Engineer: The target is a DUF1573 domain-containing protein from Kiritimatiellota.

Target sequence: MMKRMVFLLAALLLPMLGKAVQGYKLVCDAPVYNFGTVDQTAVITNVFILRNEGDLTFPFKYIHTSCGCTKGRLEKRMIGPGEEVKLTAVYKAKNRSGRQKKSLRVIPMDSAEPAIVLYLEGFVNAP

Starting nanobody, numbered sequentially along the chain: DVQLQASGGGSVQAGGSLRLSCVASQNIVGKYVMGWYRQVPGSQRERVALIHLDIILYAGSVEGRFTISRDNAKNSIYLQMNNLKPEDSAVYYCRAINSGDYWGQGTQVTVSS

The two are predicted to dock like this:
Amino acid sequence: MMKRMVFLLAALLLPMLGKAVQGYKLVCDAPVYNFGTVDQTAVITNVFILRNEGDLTFPFKYIHTSCGCTKGRLEKRMIGPGEEVKLTAVYKAKNRSGRQKKSLRVIPMDSAEPAIVLYLEGFVNAP
Amino acid sequence: DVQLQASGGGSVQAGGSLRLSCVASQNIVGKYVMGWYRQVPGSQRERVALIHLDIILYAGSVEGRFTISRDNAKNSIYLQMNNLKPEDSAVYYCRAINSGDYWGQGTQVTVSS
């Protein structure tokens, strides 16, 4: 009786060390958008084309941006194998100056790690 | 600390049904990404179903046969498994994901032909 319980506990411990297989792979041919030099009145919009080159559906959770000046919106929540989708990124230059590099991290439902990181970069003139 | 308790496994003939339950120790089911995974000895755990807010994802091999659901008042998620096949035999685990990653103890499902 106890021998079967001990065996079950040992088996549970072994699988706890393994990681789940994700199975998707988001790619973008142009993951960095350079908006050049702009004034603080600028609002920059870029559309990133993402493709899932993996075998399993990508389950989108949210986009984490490096600052509130940057927002991103993914067109769909579920991106099937081989599917392309649009991510619209918006950067507001208000109250910024100098070199800018802002990240958008695309976070899946089934991992805390980003599946892809995209960037908006450029220079904002001082007032 | 989040603890998850899975139950409802057992033995069933092919074509039969089972309902798995997973109870969380904290009020997280409506907030965290919740899911069911399964593992055959010698393989990695595979994703079966996820639920987060109003979004549900199924593995292709179970779509149309399995249904994930949640009851926030009971702090529980469920997996209704219909039209079971021998290939569905595995240890089933519930999982909760936020900034951390929490796994329940497994519950064995055995489907005989």
């Amino acid at each position: 009786m106890m021998k079967r319980m001990v065996f079950l506990l040992a088996a549970l411990l072994l699988p706890m060390l393994g990681k789940a297989v994700q199975g998707y792979k988001l790619v973008c041919d142009a993951p960095v958008y350079n908006f050049g030099t702009v004034d603080q009145t600028a609002v920059i919009t870029n559309v990133f084309i993402l493709r899932n080159e993996g075998d399993l559906t990508f389950p989108f959770k949210y986009i984490h941006t490096s600052c509130g000046c940057t927002k991103g919106r993914l067109e769909k929540r579920m991106i099937g194998p081989g599917e392309e989708v649009k991510l619209t990124a918006v950067y507001k230059a208000k109250n910024r100056s100098g070199r800018q590099k802002k990240s958008l991290r695309v976070i899946p439902m089934d991992s805390a790690e980003p599946a892809i990181v995209l960037y908006l970069e450029g220079f904002v003139n001082a007032p | 600390d989040v603890q998850l308790q899975a139950s409802g496994g057992g033995s069933v003939q092919a074509g039969g049904s089972l309902r798995l339950s997973c109870v969380a120790s904290q009020n997280i089911v409506g907030k965290y990404v919740m899911g069911w995974y399964r593992q055959v000895p010698g393989s990695q755990r595979e994703r079966v179903a996820l639920i987060h807010l109003d979004i549900i994802l199924y593995a292709g091999s179970v779509e149309g046969r399995f249904t994930i659901s949640r009851d926030n008042a009971k702090n529980s998620i469920y997996l209704q498994m219909n039209n079971l096949k021998p290939e569905d035999s595995a240890v089933y685990y519930c999982r909760a994901i936020n900034s951390g990653d929490y796994w329940g103890q497994g519950t064995q499902v055995t489907v005989s032909s």

Structures and binding outcomes here are all computed predictions, with no experimental measurement behind them.

In which direction does Leu50Thr/His52Lys push predicted binding?

Analyst: Downward. In the parent, the best design so far, both of these CDR2 residues rest against target Met109, and Leu50 also meets target Asp110. The variant has no reliable pose, so its contacts are unknown. A smaller polar threonine and a charged lysine may both be poor partners for methionine.

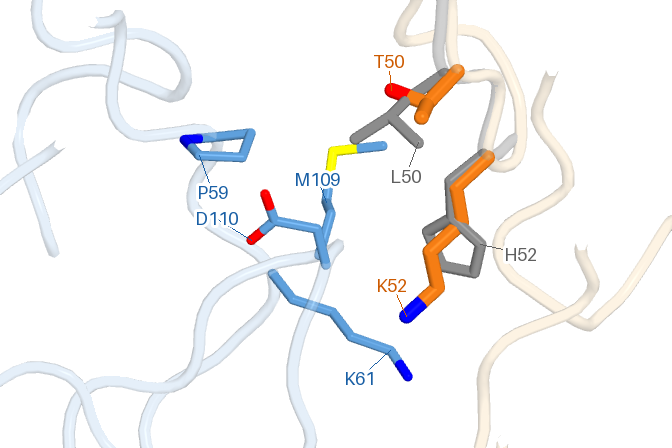
Leu50Thr/His52Lys near target Met109 and Asp110, with old side chains gray, new ones orange and target residues blue. Throughout, dashed lines are the polar contacts of just the one model drawn; some don't hold up in repeat predictions, and the text doesn't count them.

Engineer: Is Ile55Val/Arg95Gly expected to be affinity-enhancing or affinity-reducing?

Analyst: Expected to be reducing. Binder Ile55, in CDR2, lies against target Arg77 and Met109, while Arg95, in CDR3, only grazes target Ala20 and Asp110. The pair trims a carbon from one and strips the side chain from the other. With the binding mode now uncertain, either could be responsible.

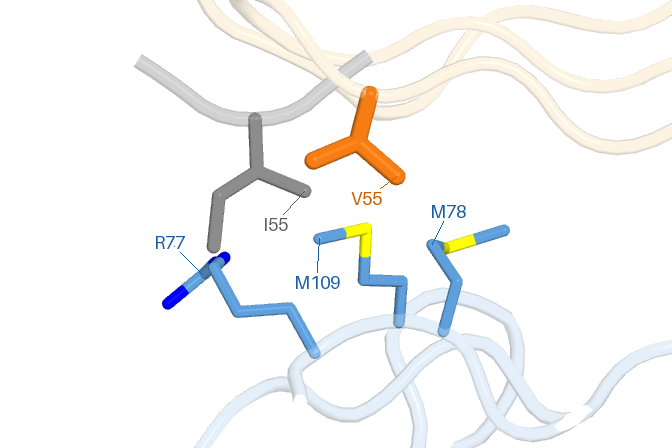
Ile55Val beside target Arg77, Met78 and Met109.

Engineer: Does His52Gln/Arg95Tyr impair binding in the model?

Analyst: Yes, predicted binding is impaired, and the variant cannot be placed confidently. The binder loses both the ring against target Met109 and a positive charge near target Asp110. Both rounds that replace Arg95 fare worse, but neither tests it alone.

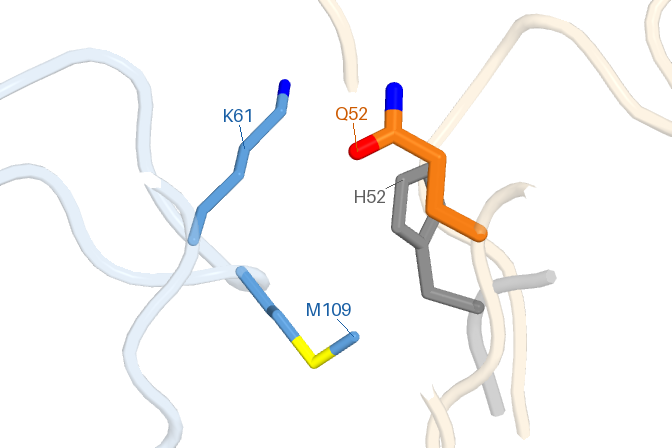
His52Gln beside target Lys61 and Met109.

Engineer: Which way does Ile55Leu/Leu57Ile/Ile97Val/Asn98Tyr move computed binding?

Analyst: Downward. Besides altering Ile55, it reshapes binder Leu57, which sits on target Pro59 and Met78, and shortens Ile97, which leans on target Asp110. It also puts a large ring in CDR3 where Asn98 brushes target Lys61 and Ala112. Keeping the first three hydrophobic is not enough here, but without a dependable pose the cause stays open.

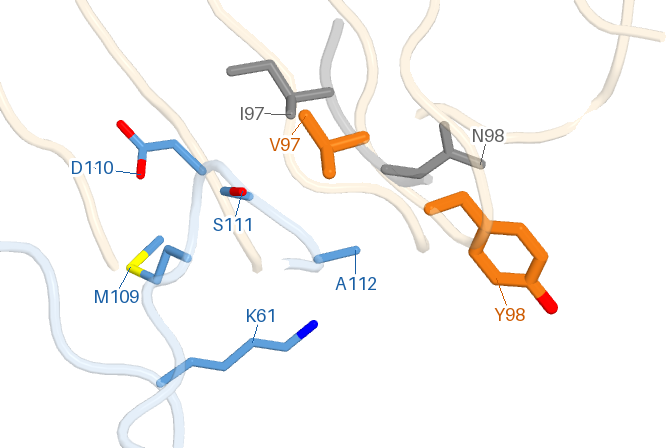
Ile97Val/Asn98Tyr near target Lys61, Asp110, Ser111 and Ala112.

Engineer: Should Ile55Tyr/Leu57Asn enhance or reduce affinity?

Analyst: It is expected to reduce it, with no trustworthy pose. Tyrosine may crowd the space by target Arg77 and Met109, and polar asparagine may be a poor replacement for leucine against the nonpolar Pro59 and Met78.

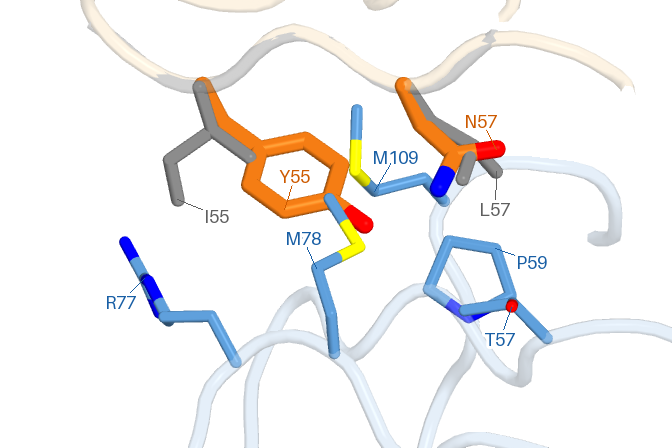
Ile55Tyr/Leu57Asn near target Pro59, Arg77, Met78 and Met109.

Engineer: Does His52Tyr harm predicted binding?

Analyst: No, it is left about intact. The larger ring keeps the contact with target Met109 and also reaches target Lys61, but binder Leu50 loses touch with Met109. That gain and loss may cancel. The starting design remains the parent.

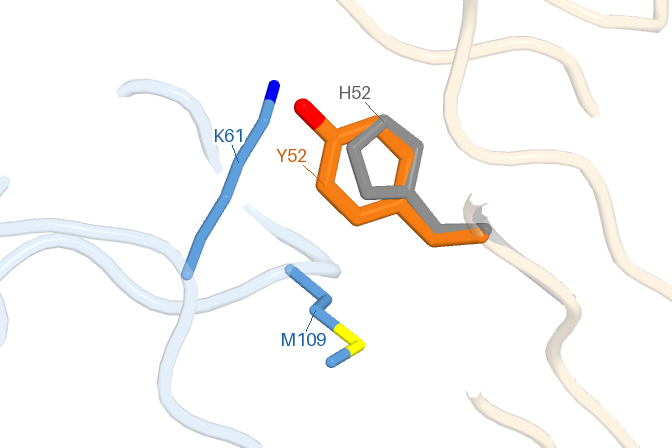
His52Tyr beside target Lys61 and Met109.

Engineer: In which direction does His52Thr push modelled binding?

Analyst: Downward. Threonine is short and branched, and probably cannot cover target Met109 as histidine or tyrosine does. The pose is uncertain, but this single substitution shows that binder position 52 matters.

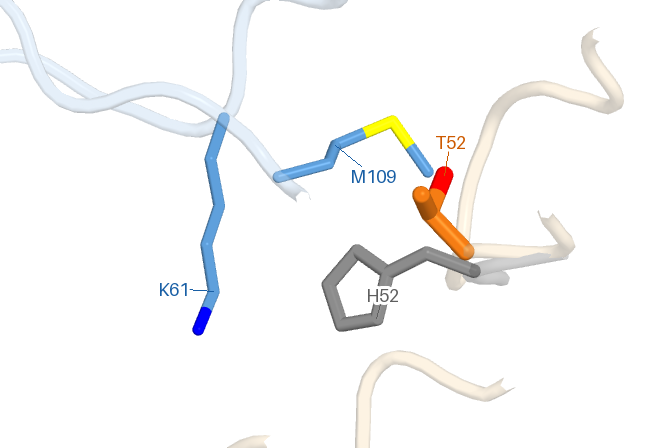
His52Thr beside target Lys61 and Met109.

Engineer: Is Val33Gly expected to raise or lower affinity?

Analyst: Expected to lower it. Binder Val33, in CDR1, touches target Lys61 and Met109. Glycine has no side chain to fill that space and may loosen the loop as well. No convincing pose emerges to distinguish those effects.

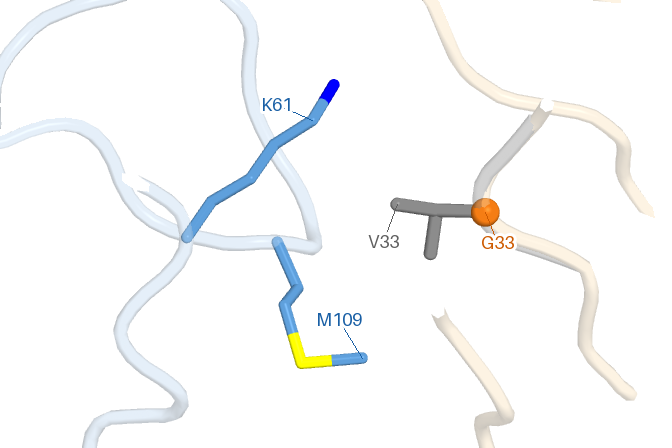
Val33Gly beside target Lys61 and Met109.

Engineer: Does Leu50Val/Leu57Ile impair computed binding?

Analyst: Yes, it is predicted to suffer, and the placement is again doubtful. Both replacements branch closer to the backbone than leucine does, which may spoil the fit to target Met109 and Asp110 at binder position 50, or to target Pro59 and Met78 at 57.

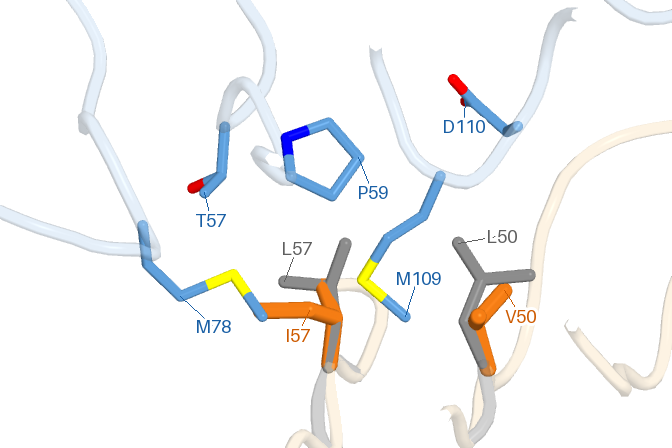
Leu50Val/Leu57Ile near target Pro59, Met78, Met109 and Asp110.

Engineer: Where does His52Tyr/Ser99Thr take predicted binding?

Analyst: Upward, and this becomes the parent. As before, Tyr52 spans target Lys61 and Met109 while Leu50 lets go of Met109. Tyrosine alone was neutral, so the gain seems to need Thr99, by itself or in combination. Yet neither serine nor threonine at that CDR3 position steadily touches the target, so the contacts don't explain it.

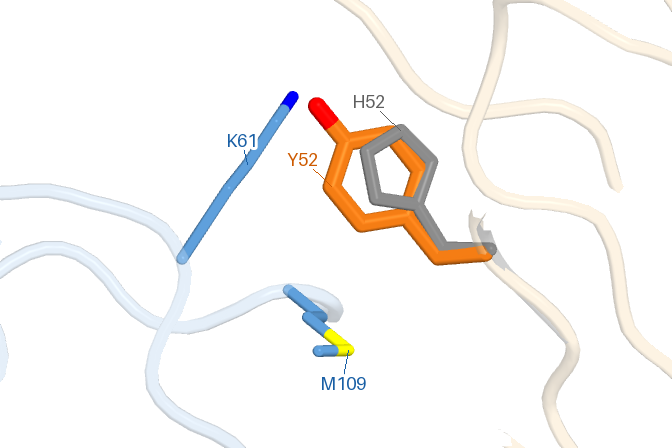
His52Tyr with target Lys61 and Met109.

Engineer: Is Lys31Asn/Ile55His expected to be affinity-enhancing or affinity-reducing?

Analyst: Expected to be enhancing, and both are carried forward. Binder His55 keeps isoleucine's packing against target Arg77 and Met109 and adds a hydrogen bond to Arg77, which an uncharged histidine can accept. Binder position 31, in CDR1, has no stable contact before or after. The new bond may help, but the pair shares the credit.

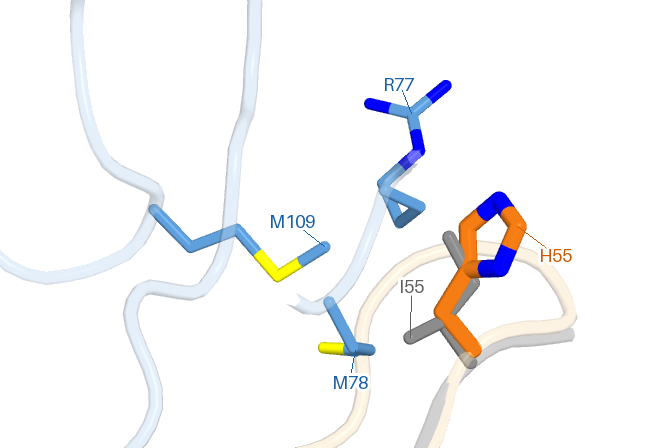
Ile55His beside target Arg77, Met78 and Met109.

Engineer: Does Asp54Gly/His55Ile weaken binding in the model?

Analyst: No, predicted binding is essentially unchanged, and the parent stays. Isoleucine gives up the hydrogen bond to target Arg77 but still packs there and on Met109. Binder position 54 makes no lasting contact either way. The bond therefore looks dispensable, unless glycine makes up for it indirectly.

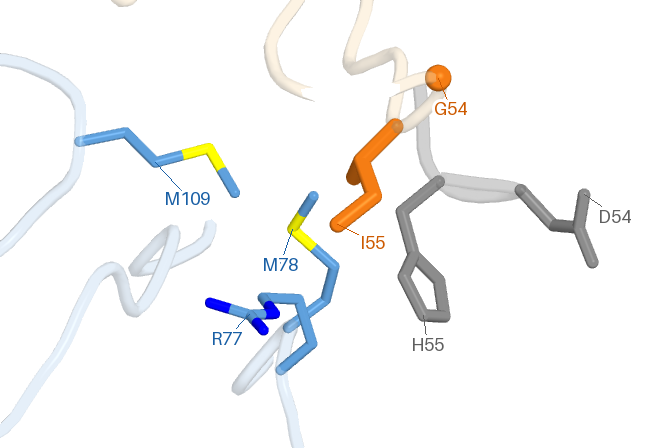
Asp54Gly/His55Ile near target Arg77, Met78 and Met109.

Engineer: In which direction does Tyr52Gln/Ile97Leu push computed binding?

Analyst: Steeply downward, with no credible pose. The binder loses its ring against target Lys61 and Met109 and changes shape against target Asp110. Glutamine at 52 now appears in two weaker variants, though always with another substitution.

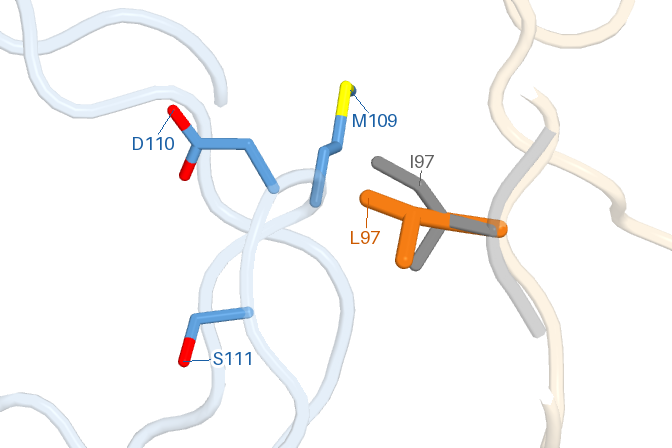
Ile97Leu beside target Met109, Asp110 and Ser111.

Engineer: Is Leu50Met expected to strengthen or reduce affinity?

Analyst: Expected to reduce it greatly. In this parent, binder Leu50 nestles against target Pro59 and Asp110. Methionine is also hydrophobic, but longer, unbranched and more flexible. Its contacts cannot be assigned with confidence, but the drop suggests that this site depends on leucine's shape.

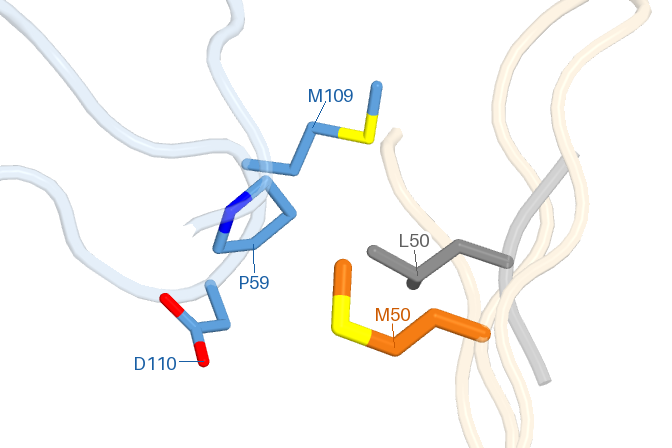
Leu50Met beside target Pro59, Met109 and Asp110.

Engineer: Does Val33Thr impair predicted binding?

Analyst: No, it is predicted to improve it, and Thr33 joins the parent. Threonine is nearly valine's shape, with a hydroxyl replacing one methyl. It no longer packs against target Lys61, but stays on Met109 and gains a hydrogen bond to that residue's backbone. Filling the space that glycine left empty while adding that bond probably accounts for the gain.

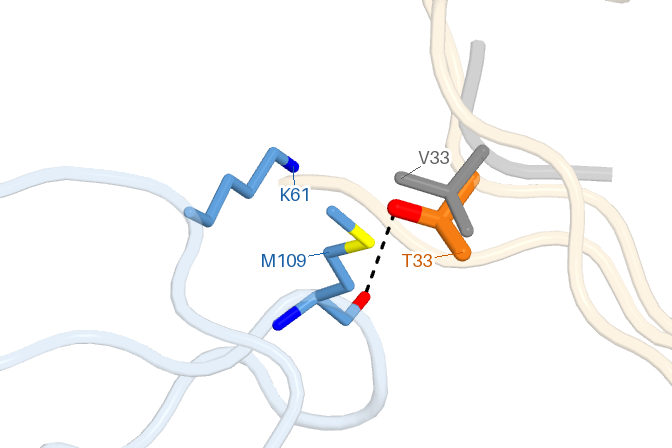
Val33Thr beside target Lys61 and Met109.

Engineer: Which way does Thr33Asn/Leu50Trp/Tyr52Phe/His55Glu move modelled binding?

Analyst: Sharply downward, and the pose becomes unreliable. Asparagine may miss threonine's bond to the target Met109 backbone, tryptophan is far bulkier than Leu50, and phenylalanine lacks tyrosine's hydroxyl. Glutamate could in principle pair with target Arg77, but no one effect can be separated from the rest.

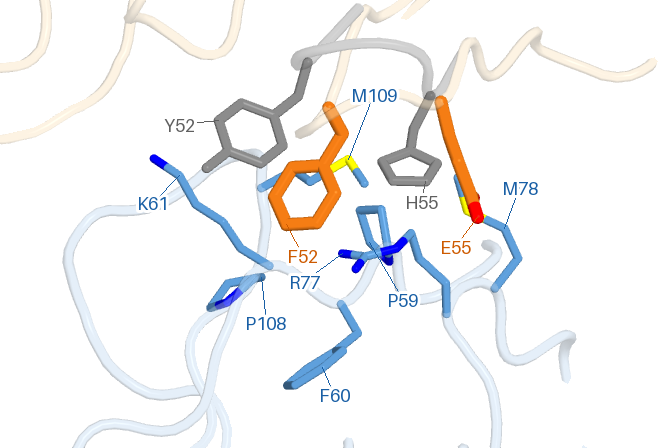
Tyr52Phe/His55Glu near target Lys61, Arg77, Met78 and Met109.

Engineer: Is Ile28Asn/Leu53Lys/His55Ile/Leu57Phe expected to enhance or reduce affinity?

Analyst: Expected to enhance it, so this is the new parent. Binder Phe57 keeps leucine's contacts with target Thr57 and Met78 but not Pro59, and aromatic rings often suit methionine. Ile55 retains the packing on target Arg77 and Met109 without the hydrogen bond. Binder positions 28 and 53 have no steady target contact in either version.

Elsewhere, the backbone of binder Asn31 gains a hydrogen bond to target Lys61, and Leu50 regains target Met109 as Tyr52 leaves it. The interface seems to resettle, and no one substitution can claim the improvement.

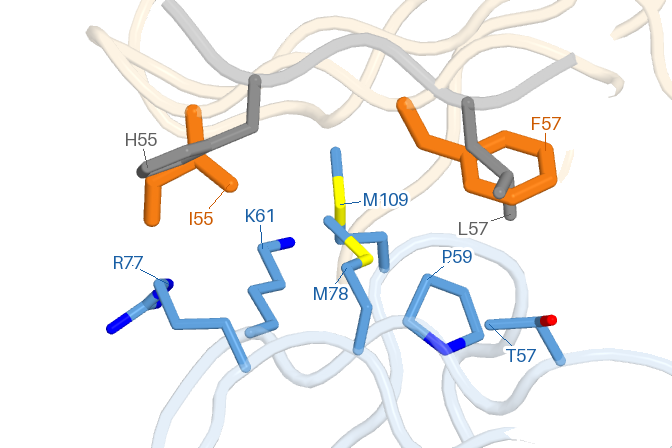
His55Ile/Leu57Phe near target Thr57, Pro59, Arg77, Met78 and Met109.

Engineer: Does Tyr52Met impair computed binding?

Analyst: Yes, it is predicted to be severely impaired. Methionine still touches target Lys61, but the backbone hydrogen bond from binder Asn31 to that lysine disappears. A rigid ring may hold the lysine in position better than a flexible chain can. The parent keeps tyrosine.

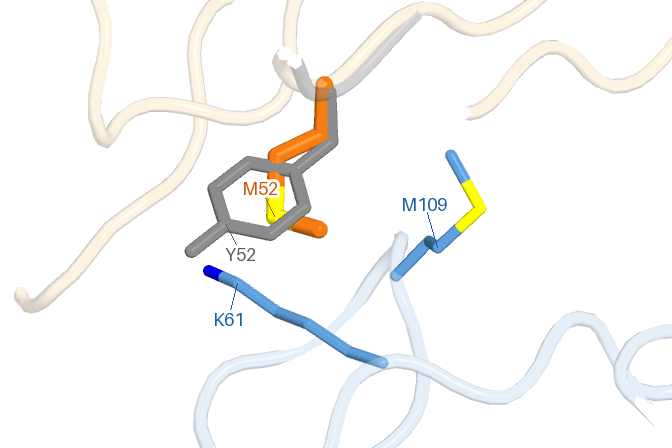
Tyr52Met beside target Lys61 and Met109.

Engineer: Which design comes out best overall?

Analyst: The one carrying Ile28Asn/Lys31Asn/Val33Thr/His52Tyr/Leu53Lys/Leu57Phe/Ser99Thr, with position 55 back at isoleucine. It is predicted to bind far better than the starting nanobody, and its interface is modelled with confidence.

Its sequence: DVQLQASGGGSVQAGGSLRLSCVASQNNVGNYTMGWYRQVPGSQRERVALIYKDIIFYAGSVEGRFTISRDNAKNSIYLQMNNLKPEDSAVYYCRAINTGDYWGQGTQVTVSS

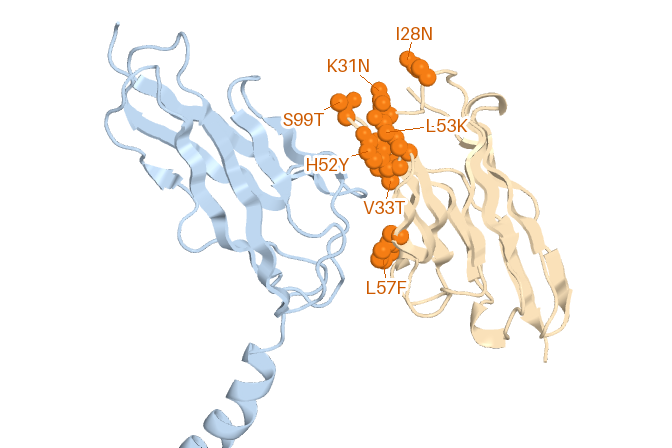
The final complex, with the target pale blue, the binder pale orange and side chains that differ from the start shown as orange spheres.

Engineer: What does this target want from a binder?

Analyst: The predictions favor close packing around target Met109, supported by hydrogen bonds. Binder Thr33, Leu50 and Ile55 surround that methionine. Position 33 does best with a small branched side chain bearing a hydroxyl, which in the final model bonds to both the Met109 backbone and target Lys61. Position 50 favors leucine, and 55 accepts isoleucine or histidine against target Arg77.

At binder position 52 they favor a ring, with tyrosine lying against target Lys61 while the Asn31 backbone bonds to the same lysine. Position 57 suits leucine or phenylalanine against target Thr57 and Met78.

Target Asp110 is the polar anchor. Framework Arg47, never varied, forms a salt bridge with it and also bonds to the target Thr57 backbone. Binder Arg95 bonds to the Asp110 backbone, and Ile97 packs against Asp110 and Ser111. All three look worth keeping, though none is tested alone.

The clearest things to avoid are glycine at 33, methionine at 50, and threonine or methionine at 52, each predicted to weaken binding by itself. Swapping one hydrophobic side chain for another is no guarantee of safety here, because the models appear sensitive to shape as well as chemistry.